The binder covered a stretch of the target made up of a glycine- and arginine-rich loop, the edge of a neighbouring helix, and a group of aromatic side chains on nearby strands and loops. The target was a DUF1905 domain-containing protein from Nocardioides, and the binder was an antibody Fv. Every structure and outcome described here was computed, so nothing said about binding is a measurement.

Target sequence: MESAAAGGEPDGGGTWEFEAEPWPYETGSWVFVTLPEDVDEEVRLLSGPRRGFGSVRVEVSCGSSTWSTSVFPSADGFVLPLKAAVRRAELLEVGSPARFTLRLL

Starting design: VH: QVQLQESGPGLVKPSQTLSLTCTVSGYIIDDEDPGNWIRQHPGKGLEWIGYIILEVLTGYNPSLKSRVTISRDTSKNQFSLKLSSVTAADTAVYYCARLGGESDYWGQGTLVTVSS VL: DVVMTQSPLSLPVTLGQPASISCRSSQSLQWNEDSSALEWFQQRPGQSPRLLIYGGSYRFSGVPDRFSGSGSGTDFTLKISRVEAEDVGVYYCYQNATNPATFGQGTKLEIK

Backbone model:
């Protein structure tokens, strides 16, 4: 019943929802969010083979936007870049928390 | 299809700066994959020089110390290598490559000779 | 720096026979239980390198299935089940776990 659904259910093995606050990288032309610690730890544990210095390929959803990107290791955990087109479409602003869904690819 | 092409002077004098540009053309699957510079000395193996990700995140081979700068020209879909204070030991074929995720794209390589 | 040591450095092989190339790293490349930060590249004469294997054992898209990678931790192997004339070239192992990324010395495969 619930154990069979849990055993066959994909959510625990590669998809997360979280809230995070966009922040600007040095020049301000790039904006990122930092994955929460619990999401960061699970991404490290569950991700597959890595290329590109530890980066992990993900699919991200925010509001009505869905796109593929990578998360990159940093001193504070994985960071997720937010493309300008997505920021405009979803009205994402530095300092204003937003909700993301992240799925391992 | 995605293509990479190195360009720059093939002959550089000692003590000057080697400057190469990688021009990326075609559909770009993912700008997040690292842009790499890799070189191969005559008759020798491959040596990694450094990377750039997203125009801002860089990492460099410590053996080249502070002689290396990798940057991106956002207006021209290019990324570049500058290697200062060159000597004959810097003579090599230089490759640009996008390696990461599902990317395995290399330029054809360009020979740079450092000679008086 | 992580040192990548390949063996042999020269590998003459009879056409149609198997080939095996070893790569040892100076520290563990293990990423998780199932993958390592280890890639194999092939460089044919006069050409740029191309990716064969990533993650220690995962074959890259378009690479013939006669190529396989195995190993974990510090010891890795690239195998070619039946060498073909087009397999002539130099093979490099490569780690991207730490900065700087490093290549092995290369193994030159030749048809004897």
């Amino acid at each position: 019943m619930e154990s069979a659904a849990a055993g066959g259910e994909p959510d625990g093995g590669g998809t997360w929802e979280f809230e995070a606050e966009p922040w600007p990288y040095e020049t301000g032309s790039w904006v990122f969010v930092t994955l929460p610690e619990d999401v960061d730890e699970e991404v490290r544990l569950l991700s597959g083979p890595r290329r590109g210095f530890g980066s992990v390929r993900v699919e991200v959803s925010c509001g009505s936007s869905t796109w593929s990107t990578s998360v990159f290791p940093s001193a504070d955990g994985f960071v997720l870049p937010l493309k300008a087109a997505v920021r405009r479409a979803e009205l994402l602003e530095v300092g204003s928390p937003a909700r993301f869904t992240l799925r391992l690819l | 299809q995605v293509q990479l092409q190195e360009s720059g002077p093939g002959l550089v004098k000692p003590s000057q700066t080697l400057s190469l540009t990688c021009t990326v053309s075609g559909y770009i699957i993912d700008d997040e994959d690292p842009g790499n510079w890799i070189r191969q000395h005559p008759g020798k193996g491959l040596e990694w020089i450094g990377y750039i990700i997203l125009e801002v995140l860089t990492g460099y081979n410590p053996s080249l110390k502070s002689r290396v700068t990798i940057s991106r020209d956002t207006s021209k879909n290019q990324f570049s290598l500058k290697l200062s204070s060159v000597t004959a030991a810097d003579t090599a074929v230089y490759y640009c490559a996008r390696l990461g995720g599902e990317s395995d794209y290399w330029g054809q390589g360009t020979l740079v000779t450092v000679s008086s | 720096d992580v040192v990548m040591t390949q063996s042999p450095l020269s590998l003459p092989v009879t056409l149609g026979q198997p080939a095996s190339i070893s790569c040892r790293s100076s520290q563990s490349l293990q990423w998780n239980e199932d993958s390592s930060a280890l890639e194999w590249f092939q460089q044919r004469p006069g050409q740029s390198p191309r990716l064969l294997i990533y993650g220690g054992s995962y074959r890259f898209s378009g690479v013939p299935d006669r190529f396989s990678g195995s190993g974990s931790g510090t010891d890795f192997t690239l195998k070619i089940s039946r060498v073909e004339a087009e397999d002539v070239g130099v093979y490099y192992c490569y780690q991207n776990a730490t900065n700087p990324a490093t290549f092995g010395q290369g193994t030159k495969l030749e048809i004897k």

Residues are numbered sequentially along each chain, not by an antibody scheme. Binder residues carry VH or VL, and all others belong to the target. Each round altered the running best, at first the starting design, and was compared with it.

Round 1 changed VH leucine 54 to phenylalanine in CDR-H2. The leucine had rested against the target's Trp30, Phe32, Phe72 and Pro81, with a backbone hydrogen bond to Trp30. The variant ranked about level and was not kept. The ring retained all of these except Phe32, suggesting that either large nonpolar side chain suited this patch.

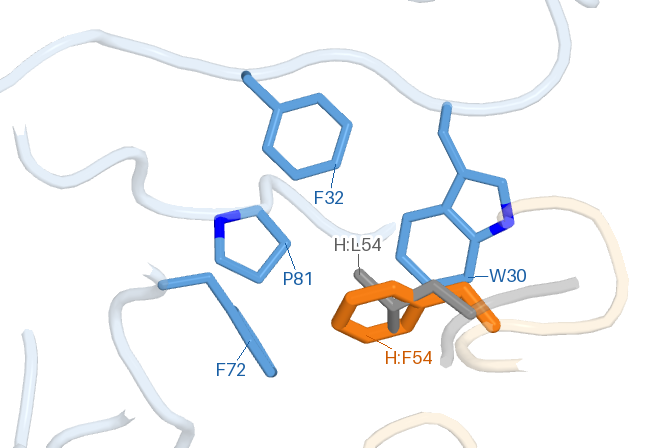
VH leucine 54 to phenylalanine beside Trp30, Phe32, Phe72 and Pro81, with the old side chain gray, the new one orange and target residues blue. In every panel, a dashed line is a polar contact in that particular model; the text goes by what most predictions agree on, which may be fewer bonds.

Round 2 combined VL serine 35 to lysine (CDR-L1) with VL asparagine 96 to leucine (CDR-L3). The serine had touched Pro49 and the asparagine Phe53. The result was a poorer predicted binder and was dropped. The lysine still met Pro49 and the leucine lay against Gly52 and Phe53, but VL Asn32 lost its hydrogen bond to Ser47 and VL Ala101 left Phe53. Added positive charge near the loop's arginines, or the loss of a polar group at VL 96, may have been responsible.

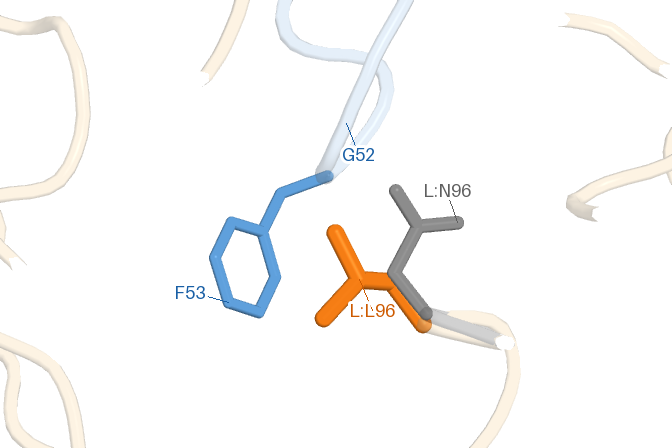
VL asparagine 96 to leucine near Gly52 and Phe53, with the old binder laid onto the new pose.

Round 3 made VH aspartate 30 to tyrosine (CDR-H1) and VH glutamate 55 to tyrosine (CDR-H2). The aspartate had formed a salt bridge with Arg57, and the glutamate a hydrogen bond with Trp30. The ranking hardly moved, and the running best stood. VH Tyr30 leaned on Arg57, while VH Tyr55 only brushed Trp30. VH Asp33 and VH Glu102 now paired with Arg57, perhaps making up for the missing acid.

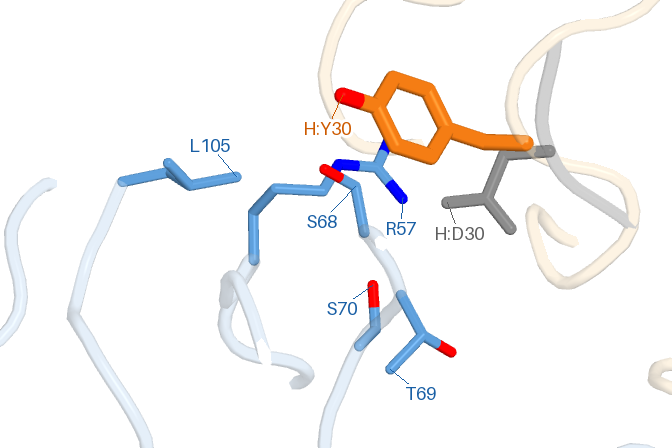
VH aspartate 30 to tyrosine, shown with Arg57, Thr69 and Ser70.

Round 4 brought VH glycine 101 to arginine (CDR-H3) and VL proline 100 to threonine (CDR-L3). The glycine had grazed Arg51, and the proline had no lasting contact. This design ranked higher and became the running best. The arginine hydrogen-bonded to the backbone of Ser47, and the threonine lightly touched Phe53. VL Trp31 gained Arg44, VH Leu57 gained Phe72, and VL Asn32 moved its hydrogen bond from Ser47 to Gly48. The arginine's reach may have helped, but neither substitution was tested alone.

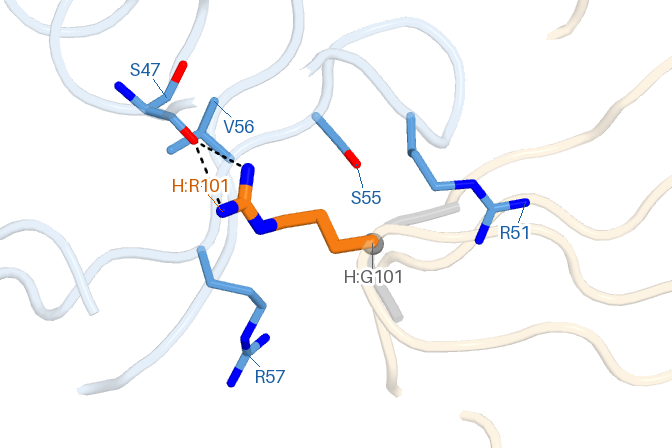
VH glycine 101 to arginine near Ser47, Arg51 and Arg57, with the old binder laid onto the new pose.

Round 5 tried VH serine 103 to arginine (CDR-H3) and VL asparagine 99 to glutamine (CDR-L3). The serine's backbone had hydrogen-bonded to Arg51, while the asparagine skimmed Phe53. By the model, the variant was about as likely to bind, and it was set aside. The arginine found no steady partner, but the glutamine bonded to the backbone of Pro73 and VH Asp104 paired with Arg51. Gains and losses may have cancelled.

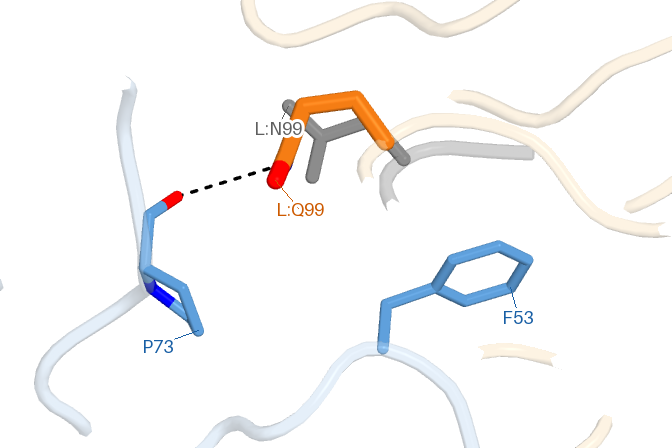
VL asparagine 99 to glutamine, shown with Phe53 and Pro73.

Round 6 paired VH glutamate 32 to aspartate (CDR-H1) with VL serine 35 to aspartate. The glutamate had made a salt bridge with Arg57, hydrogen-bonded to Thr69 and lain along Thr69, Ser70 and Phe72; the serine sat on Pro49. The pair scored level with the running best and was not adopted. The shorter VH acid kept Arg57 and Phe72 and bonded to the backbone of Ser70, and VL Asp35 stayed on Pro49. Both sites appeared to tolerate a small acid.

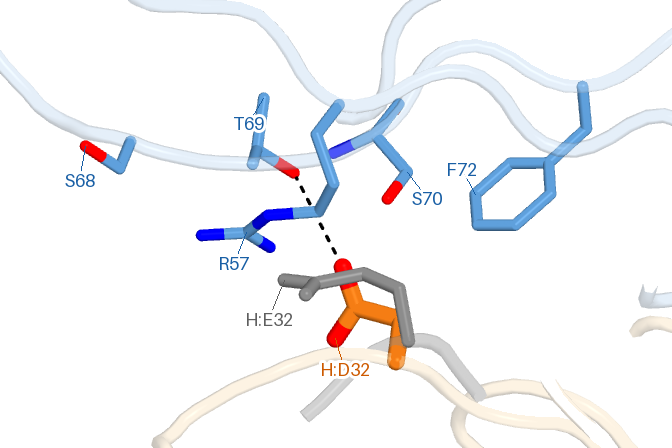
VH glutamate 32 to aspartate among Arg57, Thr69, Ser70 and Phe72.

In round 7, VH glutamate 55 to aspartate accompanied VL serine 35 to arginine. The old residues had lain against Trp30 and Pro49, respectively. The design scored below the running best and was discarded. The aspartate scarcely reached Trp30, and although the arginine touched Gly48 and Pro49, hydrogen bonds from VL Asn32 to Gly48 and from VL Asn96 to Arg50 disappeared. Together with rounds 2 and 6, this hinted that a long, positive side chain fitted poorly at VL 35, though each test included a second substitution.

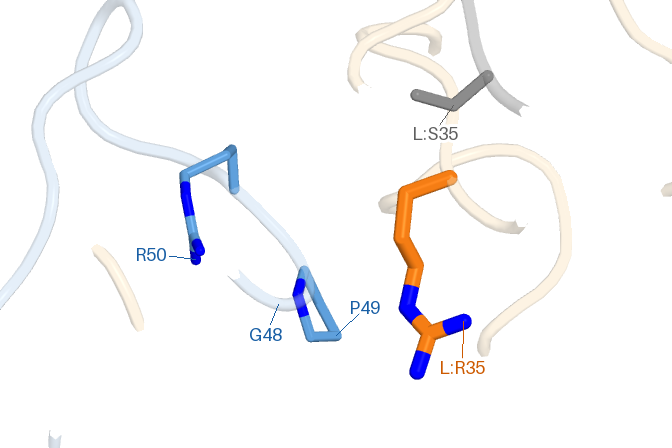
VL serine 35 to arginine beside Gly48, Pro49 and Arg50.

Round 8 introduced VH tyrosine 51 to lysine (CDR-H2) and VL asparagine 32 to histidine (CDR-L1). The tyrosine had pressed on Phe53, and the asparagine had hydrogen-bonded to the backbone of Gly48. The model rated this design far less likely to bind, and it went no further. The lysine still touched Phe53, but VH Trp48 and VL Ala101 no longer did. The histidine lay against Arg44 and Leu45 without the old bond. A charge in the nonpolar pocket around Phe53 was a plausible cause, as was the loosened hold on the loop backbone.

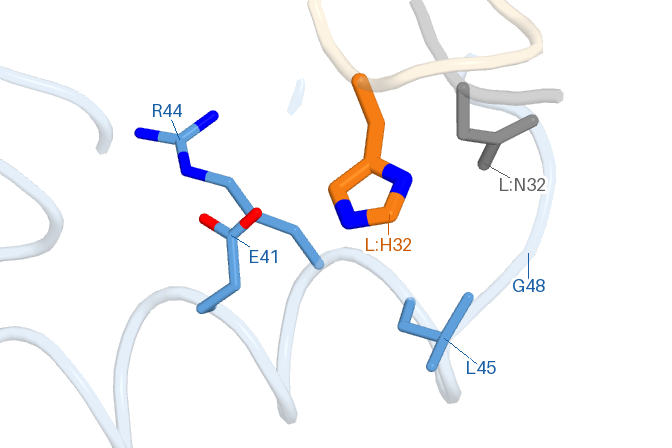
VL asparagine 32 to histidine, shown with Arg44, Leu45 and Gly48.

Round 9 tested VH glutamate 32 to leucine and VL asparagine 99 to isoleucine. The glutamate had bonded to Arg57 and Thr69 while lying along the strand from Thr69 to Phe72, and the asparagine had been at the fringe of Phe53. The variant was a comparable predicted binder and was not retained. The leucine kept the packing without the polar bonds, and the isoleucine brushed Phe53 and Pro73. The charge at VH 32 thus seemed dispensable.

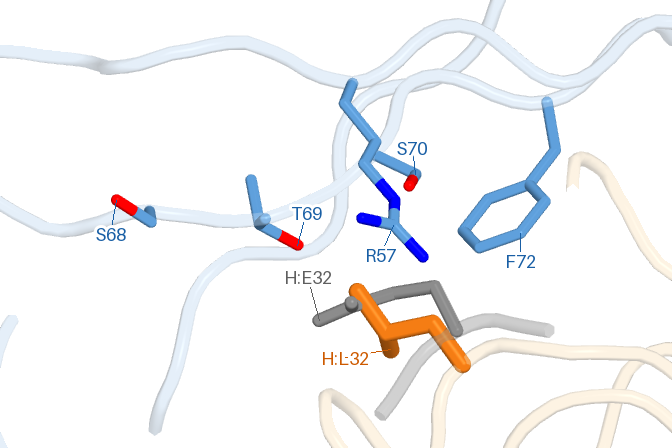
VH glutamate 32 to leucine near Arg57, Thr69, Ser70 and Phe72.

Round 10 made one substitution, VL glutamate 39 to lysine, in CDR-L1. The glutamate had formed a salt bridge with Arg51. The design ranked far lower and was rejected. The lysine had no stable target contact, VL Tyr54 lost Arg51, and the bonds from VL Asn32 to Gly48 and VL Asn96 to Arg50 broke. VH Asp33 picked up Arg51, evidently without compensating. Reversing the charge probably repelled that arginine and unsettled the surrounding loop.

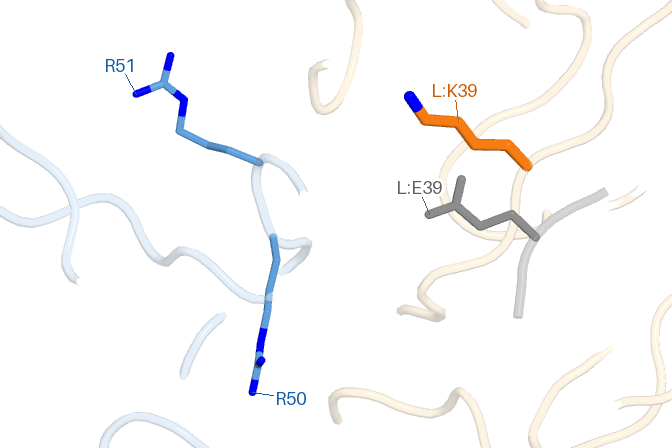
VL glutamate 39 to lysine, shown with Arg50 and Arg51.

Round 11 changed VH glutamate 102 to tyrosine in CDR-H3, where the glutamate had only grazed Arg51. The ranking was essentially unchanged, as was the running best. The tyrosine made no consistent contact, so this position probably contributed little.

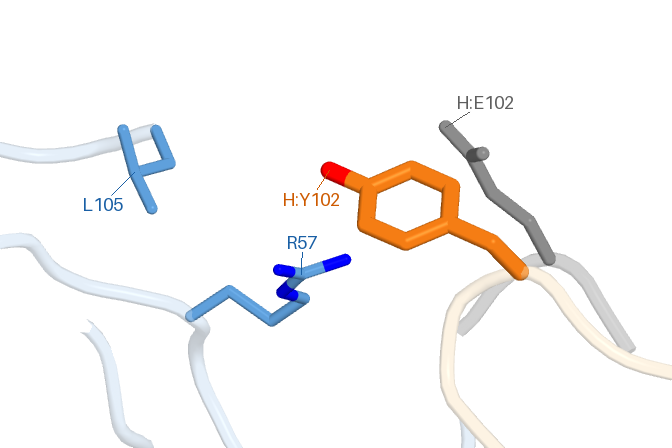
VH glutamate 102 to tyrosine, shown with Arg57 and Leu105.

Round 12 joined VH leucine 54 to glycine with VL asparagine 99 to threonine. The leucine had nestled among Trp30, Phe32, Phe72 and Pro81, and the asparagine had lightly touched Phe53. The variant was a poorer predicted binder and was left behind. The glycine lost all steady contact, VH Glu32 came off Phe72, and the threonine just reached Ser74. Since other residues at VL 99 had appeared tolerable, the emptied hydrophobic patch was the likelier explanation.

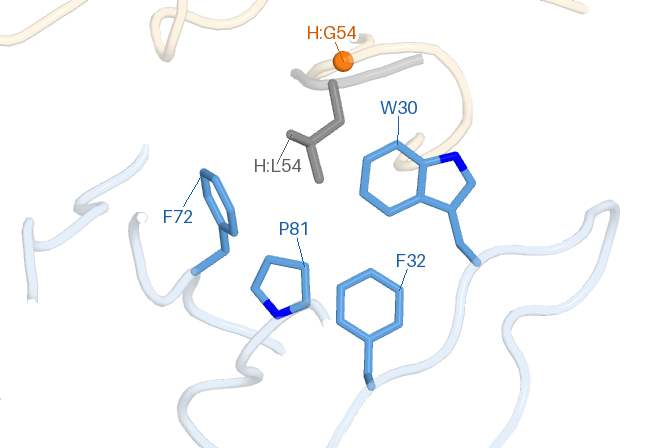
VH leucine 54 to glycine beside Trp30, Phe32, Phe72 and Pro81.

Round 13 changed VL asparagine 96 to aspartate. The asparagine had hydrogen-bonded to Arg50 through its own backbone and to the backbones of Gly52 and Phe53, while resting on Phe53. This design scored above the running best and replaced it. The aspartate preserved those contacts and added a salt bridge with Arg50, and VL Trp31 regained a contact with Gly54. The benefit probably came from adding a complementary charge with almost no change of shape.

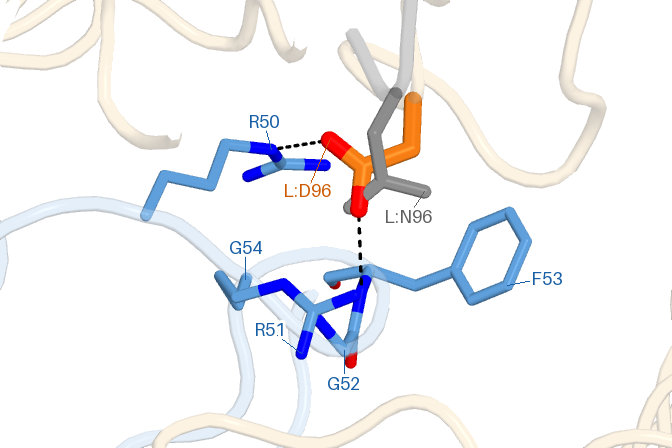
VL asparagine 96 to aspartate against the loop from Arg50 to Gly54.

Round 14 combined VH leucine 99 to asparagine (CDR-H3) with VL aspartate 34 to asparagine (CDR-L1). The leucine had skimmed Arg51 and Gly52, and the aspartate had no regular partner on the target. The design was more likely to bind, by the model, and was carried forward. The new residues' own contacts were no different and did not explain the gain. Elsewhere, VH Asp104 paired with Arg51 and VL Ser35 bonded to the backbone of Arg50, while VL Asp96 lost its bond to Gly52. The effect may have been indirect.

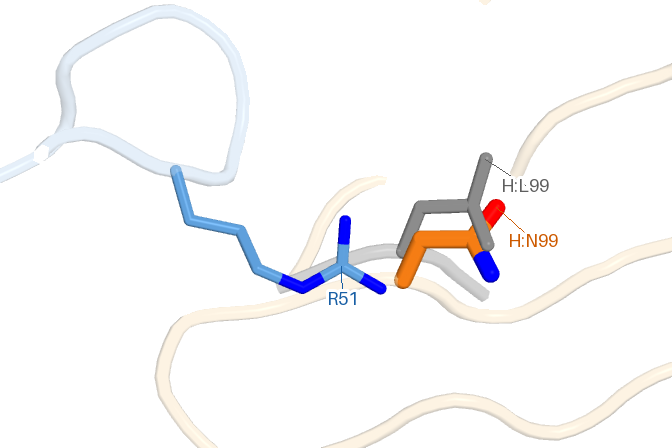
VH leucine 99 to asparagine, shown with Arg51.

Round 15 changed VH leucine 57 to tyrosine in CDR-H2. The leucine had fitted against Tyr25, Phe32 and Phe72. The variant ranked lower and was not kept. The tyrosine held on to Tyr25 but exchanged the phenylalanines for Val79, and VH Glu32 lost a hydrogen bond to Ser70. The larger, rigid ring probably could not sit where the leucine had.

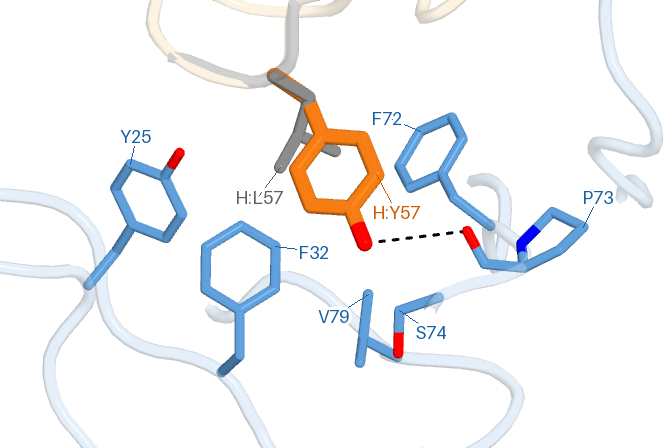
VH leucine 57 to tyrosine among Tyr25, Phe32, Phe72 and Val79.

The best design overall came from round 14. It ranked far higher than the start and had a confidently predicted interface. It carried VH glycine 101 to arginine, VH leucine 99 to asparagine, VL proline 100 to threonine, VL asparagine 96 to aspartate and VL aspartate 34 to asparagine.

Final design: VH: QVQLQESGPGLVKPSQTLSLTCTVSGYIIDDEDPGNWIRQHPGKGLEWIGYIILEVLTGYNPSLKSRVTISRDTSKNQFSLKLSSVTAADTAVYYCARNGRESDYWGQGTLVTVSS VL: DVVMTQSPLSLPVTLGQPASISCRSSQSLQWNENSSALEWFQQRPGQSPRLLIYGGSYRFSGVPDRFSGSGSGTDFTLKISRVEAEDVGVYYCYQDATNTATFGQGTKLEIK

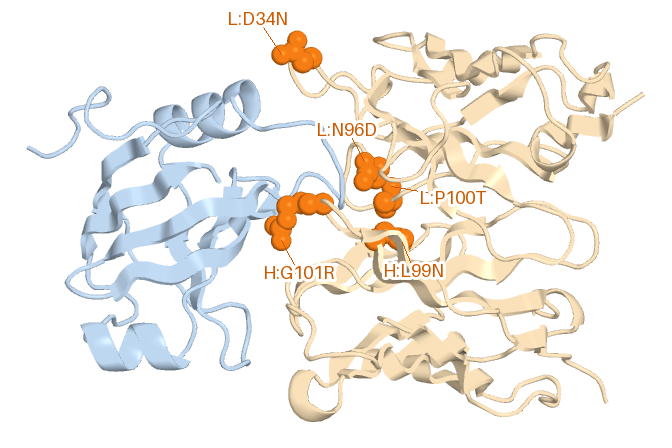
The whole final complex, with the target pale blue, the binder pale orange and side chains that differ from the start as orange spheres.

The predictions favored acids facing the target's arginine-rich loop: glutamate at VL 39 for Arg51, and aspartate at VL 96 for Arg50. They also favored nonpolar bulk on the aromatic patch, with leucine or phenylalanine at VH 54 and leucine rather than tyrosine at VH 57. Less certainly, because the evidence came from paired substitutions, they favored tyrosine at VH 51 against Phe53, asparagine at VL 32 for backbone hydrogen bonds, and a small residue at VL 35. VH 30, VH 32, VH 102 and VL 99 appeared more permissive.

The choices to avoid were lysine at VL 39 and, probably, a positive charge at VL 35 or VH 51, or glycine at VH 54. Positive charge was not disfavored everywhere, since VH Arg101 remained in the best design, lying against the target's Arg57 despite their like charges.